Researcher: The target is the archaeal cell division protein SepF: MEKQQEKTIYLKAYPIRSYDDVKRIKDDVSSGNIVIIRFTPLVKKSLDELSKSVDELYKFVMALGGDIARLGEDRIVITPPGIKIYRESGLKY

The starting nanobody is: QVQLVESGGGSVQAGGSLRLSCAASGNTFSKYVFGWFRQGPGKEREGVASIRPSDGSTYYTDSVKGRFTISQDNAKNTIYLQMNSLKPEDTAMYFCAGGVLAVSPRLYPNFAQYWGRGTQVTVSS

Folding the sequences together gives this model.
Amino acid sequence: MEKQQEKTIYLKAYPIRSYDDVKRIKDDVSSGNIVIIRFTPLVKKSLDELSKSVDELYKFVMALGGDIARLGEDRIVITPPGIKIYRESGLKY
Amino acid sequence: QVQLVESGGGSVQAGGSLRLSCAASGNTFSKYVFGWFRQGPGKEREGVASIRPSDGSTYYTDSVKGRFTISQDNAKNTIYLQMNSLKPEDTAMYFCAGGVLAVSPRLYPNFAQYWGRGTQVTVSS
């Protein structure tokens, strides 16, 4: 929930380097911001941590009512409620 | 730059079997999750099965459990879907997909990075 009315929505972009970063991501999204995370560092360090992080983020954003999707080769975009990631039907890549 | 190429589709009578193959280019098996998806007429694409080759963990959607088996051949960079006891409801275009993102080890379509062109499976009564 945005605290007071007319707040700025930020698009925040940063890497995820460990599972511990998931809390920051959740907080940013819960505050009403769009978060773009680069997951390459975590792929190089621990696929188990990446899996755990994605699992938790997916469950979190679905419960919150936001959206989550891959963005390009090495990023994930996560959105708060009210902001959906547009997906073309049909010939989708 | 990964390419995924499906093969093995075709027509079969209900109760029959088919084996789909998905050949992946490049050295992807140490880090990717792969999955099979299907899209029937007028329906959205749905996940069927996923596998993480690095640890062999798998996911199956409920409607195919006990009938379909996903497997891998690491030396050939190939993923298989063995489909047994096929039903007309299994008729669909089947797609192979992959990427580094999964929800343990389920690959959702909006996480998939690479897609094959699909192979048709038709199951007649």
């Amino acid at each position: 929930m945005e605290k007071q009315q007319e707040k700025t929505i930020y698009l925040k972009a940063y890497p995820i380097r460990s599972y511990d970063d998931v809390k920051r991501i959740k907080d940013d999204v819960s505050s009403g911001n769009i978060v773009i995370i680069r997951f390459t560092p975590l792929v190089k360090k621990s696929l188990d941590e990446l899996s755990k992080s994605v699992d938790e983020l997916y469950k979190f954003v679905m419960a919150l009512g936001g959206d989550i999707a891959r963005l390009g080769e090495d990023r994930i975009v996560i959105t708060p409620p009210g902001i959906k990631i547009y997906r073309e039907s049909g010939l989708k890549y | 730059q990964v390419q995924l190429v499906e093969s093995g589709g075709g027509s079969v009578q209900a109760g029959g079997s088919l084996r789909l193959s998905c050949a992946a280019s490049g050295n992807t098996f140490s880090k990717y999750v792969f999955g099979w998806f299907r899209q029937g007429p007028g329906k959205e694409r749905e996940g069927v099965a996923s596998i993480r080759p690095s640890d062999g963990s798998t996911y199956y959607t409920d409607s195919v459990k006990g009938r379909f088996t996903i497997s891998q051949d690491n030396a050939k960079n190939t993923i298989y879907l063995q489909m047994n006891s096929l039903k007309p409801e299994d008729t669909a275009m089947y797609f192979c997909a992959g990427g580094v993102l999964a929800v343990s080890p389920r690959l959702y379509p909006n996480f998939a990075q690479y897609w094959g062109r699909g192979t048709q499976v038709t199951v007649s009564s």

Where do they meet?

Modeller: All structures and outcomes here are computed, not measured. Numbering is sequential along each chain. The site spans SepF's helical residues F39 to Y58 and strand residues I68, A69, R70 and I76. The binder's CDR3 loop supplies most contacts, while its K31 in CDR1 and R52 in CDR2 reach target L47 and S51, respectively.

Researcher: The first round is P105->A + N110->D. Binder P105 has no steady contact, while N110 hydrogen-bonds to the backbones of target I68 and R70.

Modeller: The pair is predicted to strengthen binding and becomes the running best. D110 keeps the R70 bond, loses the I68 bond and forms a salt bridge with target R87. That charge pairing may explain the gain, though neither substitution is isolated.

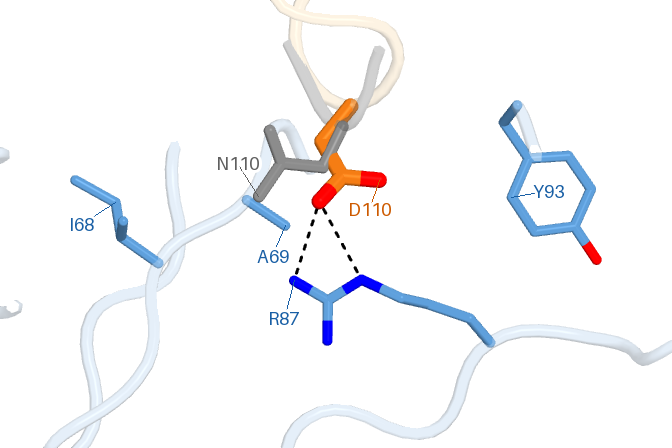
N110->D near target I68, A69 and R87, with the old side chain gray, the new orange and target residues blue. Only one of the repeated predictions is pictured each time, with dashes for its possible hydrogen bonds; the discussion ignores those that don't recur across predictions.

Researcher: What about Y108->P, replacing a ring that rests against target Y58?

Modeller: The modelled interface improves, so proline stays. It only grazes Y58, so contacts don't explain the gain. Its restricted backbone may help shape the loop.

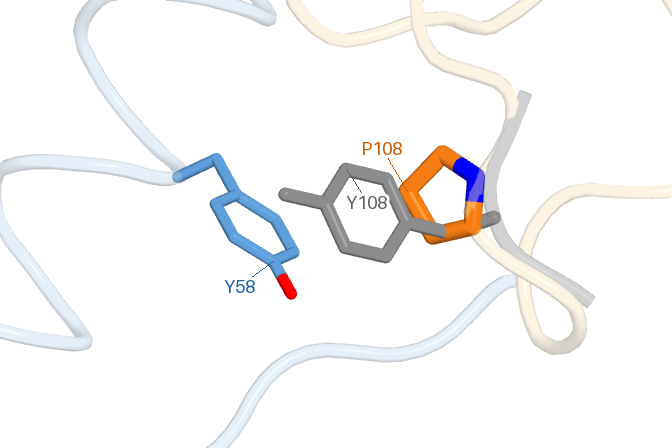
Y108->P beside target Y58.

Researcher: Next is S104->R + F111->V + Y114->F. Binder S104's backbone bonds to target D55, F111 lies against target V54, Y58, I68 and A69, and Y114 has no steady partner.

Modeller: A large predicted loss, with no reliable binding pose. Shrinking F111 could leave a hydrophobic patch uncovered, but the other substitutions may contribute.

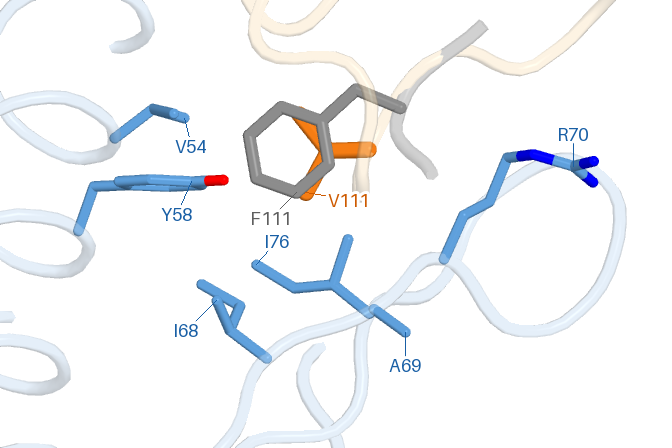
F111->V among target V54, Y58, I68 and A69.

Researcher: And L101->Q? This leucine nestles among target F39, L50, R70 and I76.

Modeller: It is predicted to weaken binding greatly, and the nanobody cannot be placed with confidence. A polar amide probably sits poorly in this largely hydrophobic pocket, where it would shed water and find few hydrogen-bond partners.

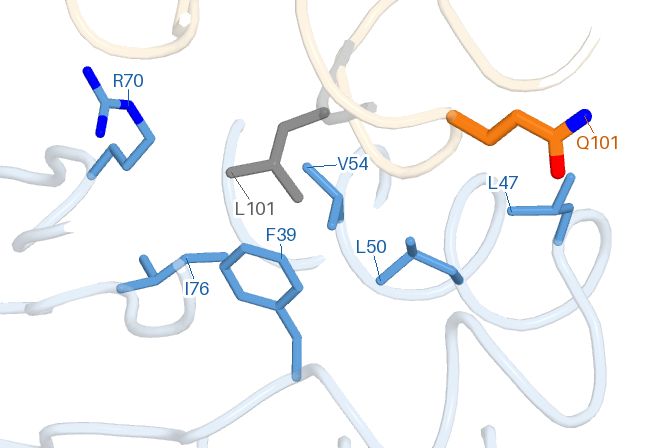
L101->Q laid onto the earlier pose, near target F39, L50, R70 and I76.

Researcher: What does S104->K do, where the backbone bonds to target D55?

Modeller: It brings a predicted gain and is kept. The bond persists and framework R45 bonds to target K92's backbone, although binder F111 loses contact with target Y58 and I68. A positive charge plausibly suits the acidic D55 nearby.

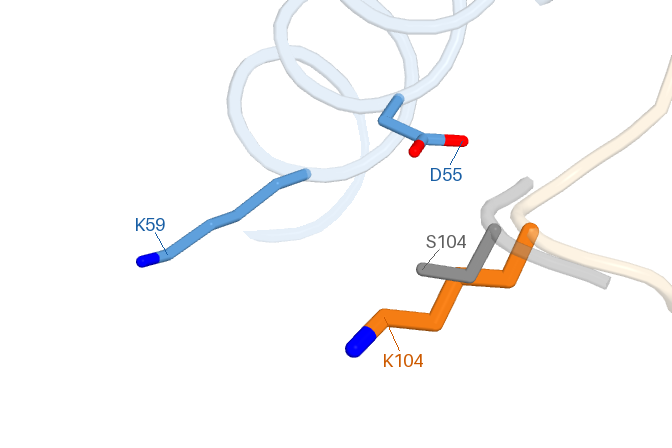
S104->K near target D55 and K59.

Researcher: Consider L101->F + F111->L. Binder L101 occupies its pocket, while F111 now touches target V54 and A69 and makes a backbone bond to R70.

Modeller: The modelled interface deteriorates sharply, leaving no dependable pose. Both positions stay hydrophobic, which suggests that shape matters too, though the two effects cannot be separated.

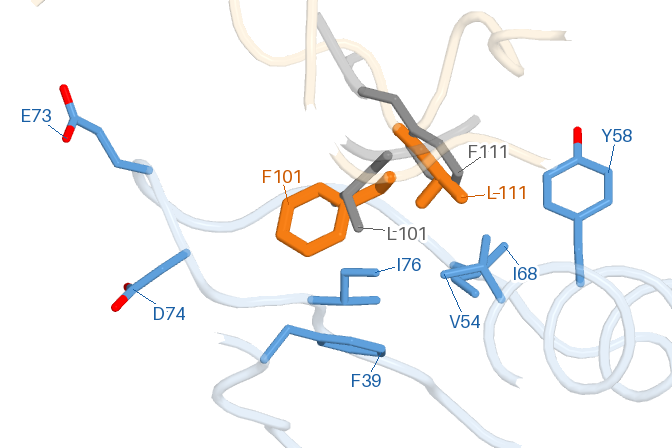
L101->F + F111->L among target F39, V54, Y58 and I76.

Researcher: How about Y32->L, in CDR1, where the tyrosine has no steady target contact?

Modeller: Predicted binding is essentially unchanged, and the running best keeps tyrosine. Leucine finds no partner either. The bond from binder R45 to target K92 disappears, apparently at little cost.

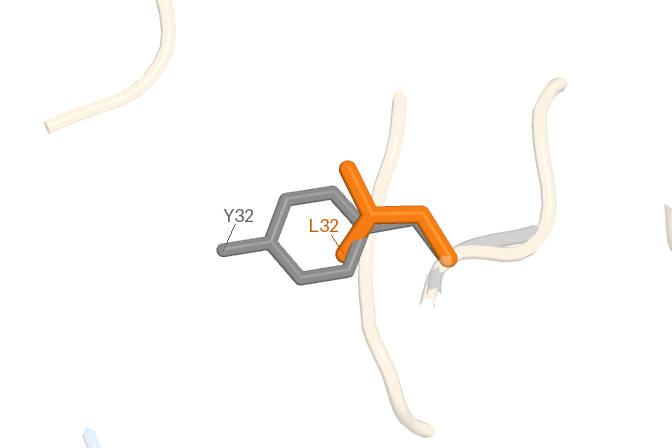
Y32->L, with no target residue close enough to draw.

Researcher: Then D55->S + G99->S + P109->L. This D55 is the binder's own, in CDR2, and the others are in CDR3. None steadily touches SepF.

Modeller: This is expected to be a stronger binder, and all three carry forward. The new residues make no steady contacts themselves. However, binder D110 gains packing with target A69 and renews a lapsed backbone bond to R70, while F111 recovers target Y58 and loses its own R70 bond. The loop may settle differently, with no single substitution taking credit.

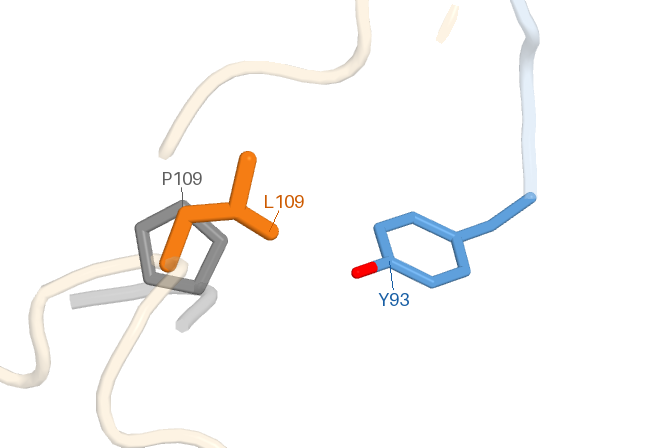
P109->L near target Y93.

Researcher: What of L101->M + D110->Y + A112->E? L101 touches target F39, R70 and I76. D110 touches target A69 and pairs with R87, and both it and binder A112 make backbone bonds to R70.

Modeller: The predicted loss is large, and no convincing complex emerges. Removing the salt bridge, reshaping the pocket residue or adding a charge at 112 could each be responsible.

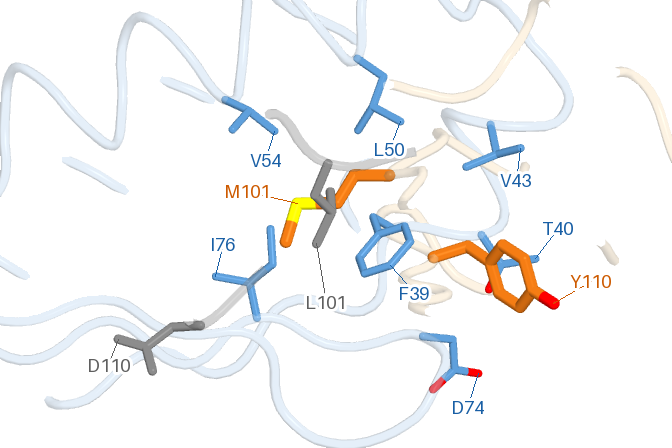
L101->M + D110->Y laid onto the earlier pose, near target F39, L50 and I76.

Researcher: And L101->P + V103->Y + D110->I? Besides the pocket leucine and the partner of target R87, this changes a valine resting on target Y58.

Modeller: It is expected to be a far weaker binder, with its placement unresolved. Proline lacks leucine's reach and isoleucine cannot form a salt bridge, so several causes are plausible.

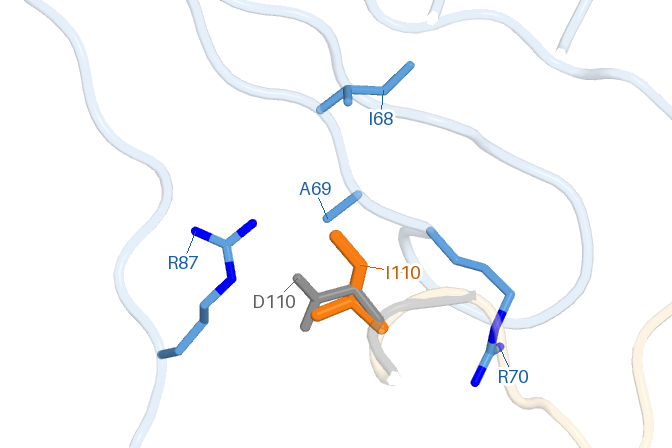
D110->I laid onto the earlier pose, near target A69, R70 and R87.

Researcher: Now L101->P + A102->V + R106->L. Next to the pocket leucine, binder A102 brushes target V54 and D55, and R106 hydrogen-bonds to target Y58.

Modeller: Together they are predicted to weaken binding severely, and no pose is trustworthy. Losing L101 is a likely contributor, but leucine at 106 also lacks arginine's hydrogen-bonding side chain.

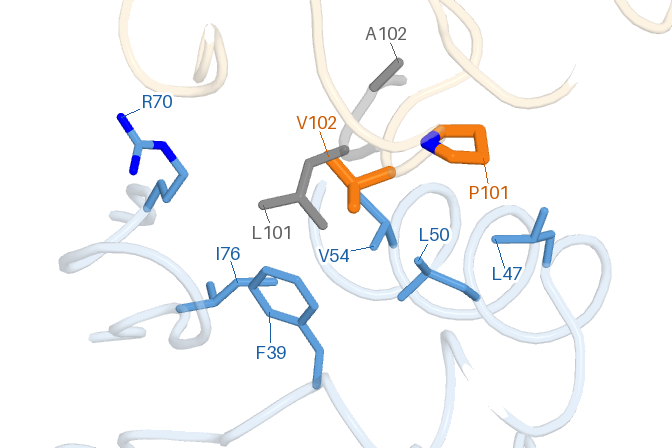
L101->P + A102->V laid onto the earlier pose, near target F39, V54 and I76.

Researcher: What happens with S30->T + R52->K + V103->G? Binder S30 and R52 only skim target L47 and S51, respectively, while V103 leans on target Y58.

Modeller: The modelled interface deteriorates badly, with no reliable arrangement to inspect. Glycine removes a packing side chain and loosens the backbone, making it a suspect, though the two conservative substitutions are not cleared.

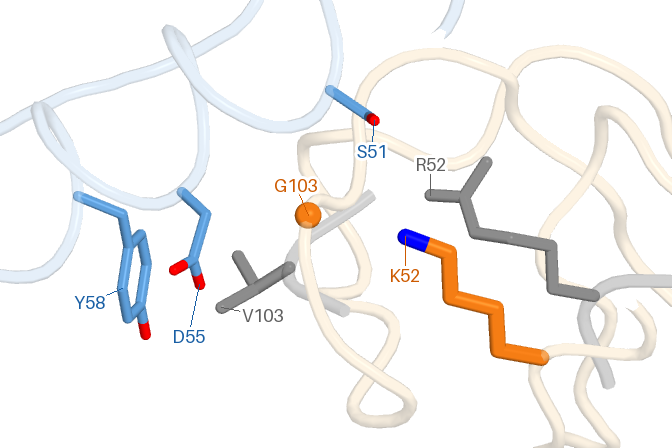
V103->G + R52->K near target S51, D55 and Y58.

Researcher: How does K31->L fare? The lysine lies against target L47.

Modeller: It gives a predicted loss. Leucine still touches L47, so contacts offer no explanation. Lysine may suit this spot by combining a packing carbon chain with a charged, water-friendly tip.

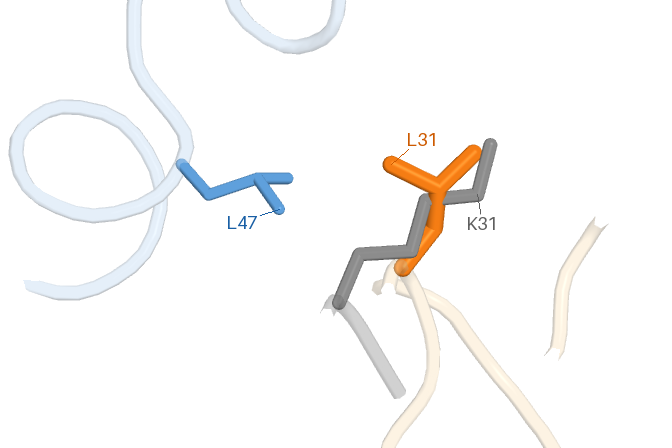
K31->L beside target L47.

Researcher: And R52->N, given arginine's light touch on target S51?

Modeller: The variant is expected to be a weaker binder. Asparagine makes no steady contact, and binder K104 trades its backbone bond to target D55 for packing. The longer arginine may help position neighbouring CDR3.

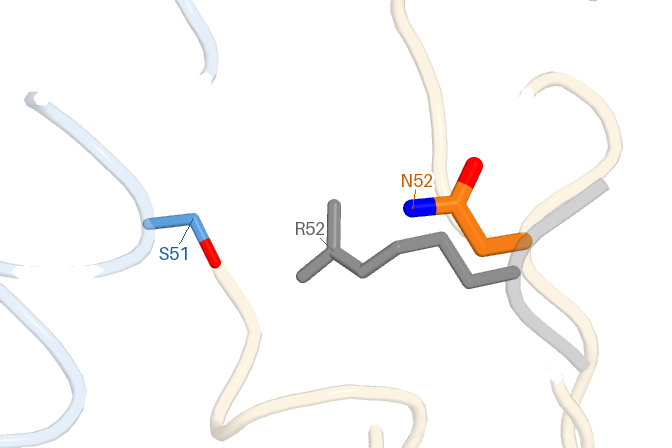
R52->N beside target S51.

Researcher: Take L101->R + A102->F + L109->K. Binder L101 sits in the pocket, A102 grazes target V54 and D55, and L109 has no steady contact.

Modeller: A large predicted loss follows, without a credible pose. Burying a charge at 101 or crowding the helix with a ring at 102 could explain it, but neither is isolated.

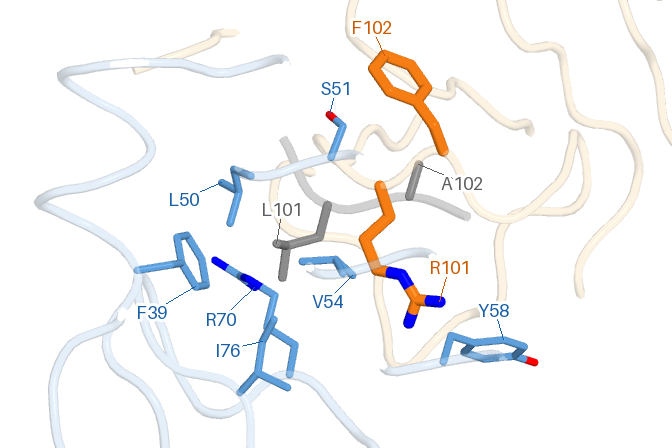
L101->R + A102->F among target F39, L50, V54 and I76.

Researcher: What about K31->L + V103->L + R106->M? K31 touches target L47, while V103 and R106 meet target Y58 through packing and a hydrogen bond, respectively.

Modeller: This set is predicted to weaken binding greatly. L31 retains L47 and L103 touches target V54 as well as Y58, but M106 loses the hydrogen bond. K31->L alone costs less, suggesting that 103, 106 or both add to the damage.

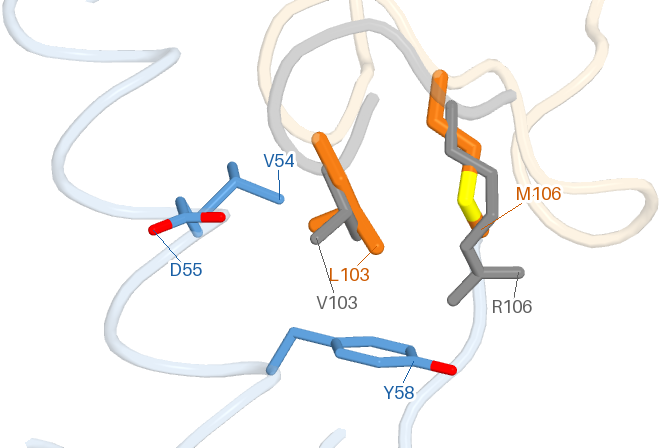
V103->L + R106->M near target V54, D55 and Y58.

Researcher: And K31->Y, replacing the lysine against target L47 with a ring?

Modeller: The modelled interface deteriorates, although tyrosine keeps that contact. As with leucine, lysine's charge or flexibility may be what is missed.

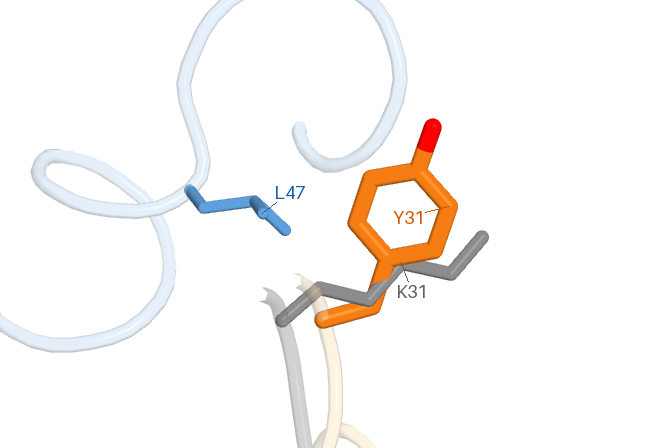
K31->Y beside target L47.

Researcher: How about L101->E + V103->I + D110->L? The old residues engage the target's F39 pocket, Y58, and A69, R70 and R87, respectively.

Modeller: It is expected to be a much weaker binder, with no well-defined pose. A carboxylate in the hydrophobic pocket and the missing salt bridge are both plausible causes.

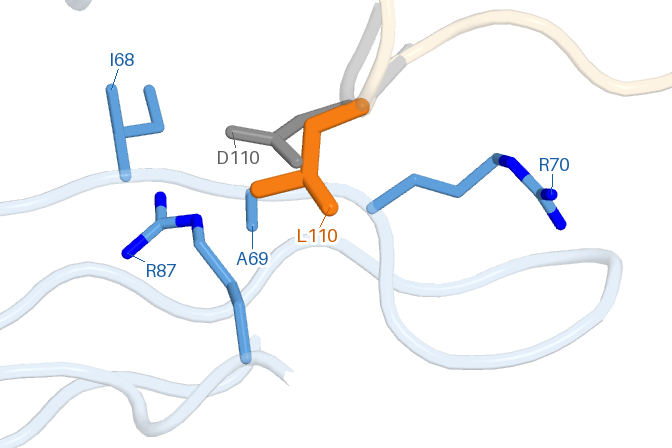
D110->L laid onto the earlier pose, near target A69, R70 and R87.

Researcher: Which design is best overall?

Modeller: The one from round eight, expected to be a far stronger binder than the start. It carries D55->S + G99->S + S104->K + P105->A + Y108->P + P109->L + N110->D.

Its sequence is: QVQLVESGGGSVQAGGSLRLSCAASGNTFSKYVFGWFRQGPGKEREGVASIRPSSGSTYYTDSVKGRFTISQDNAKNTIYLQMNSLKPEDTAMYFCAGSVLAVKARLPLDFAQYWGRGTQVTVSS

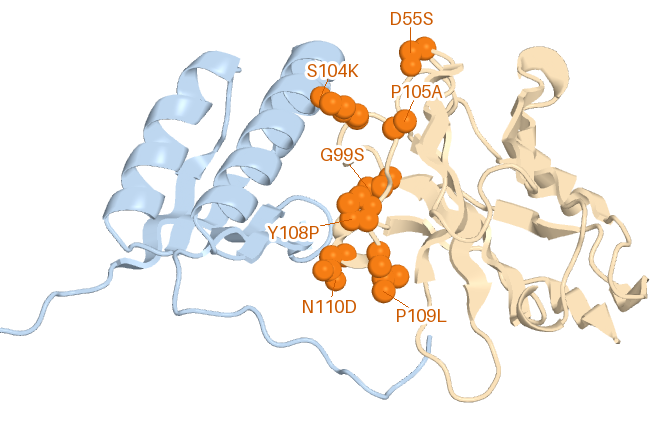
The final complex, with the target pale blue, the binder pale orange and side chains that differ from the start as orange spheres.

Researcher: So what does SepF want from a binder?

Modeller: The predictions favor two hydrophobic anchors in CDR3: leucine at 101 against target F39, R70 and I76, and phenylalanine at 111 against target V54, Y58, I68 and A69. The evidence is firmer for 101, since 111 never changes alone.

Around them, the favored design has complementary charges. In the final model, binder D110 pairs with target R87 and binder K104 with target D55. The backbones of binder D110 and A112 bond to target R70, while binder V103 and R106 hold target Y58. The predictions also favor proline at 108 and keeping binder K31 and R52.

They argue against a polar residue at 101, leucine or tyrosine at 31, and asparagine at 52. Combinations that disturb the anchors, the salt bridge at 110 or the valine at 103 are also best avoided, as each brings a large predicted loss.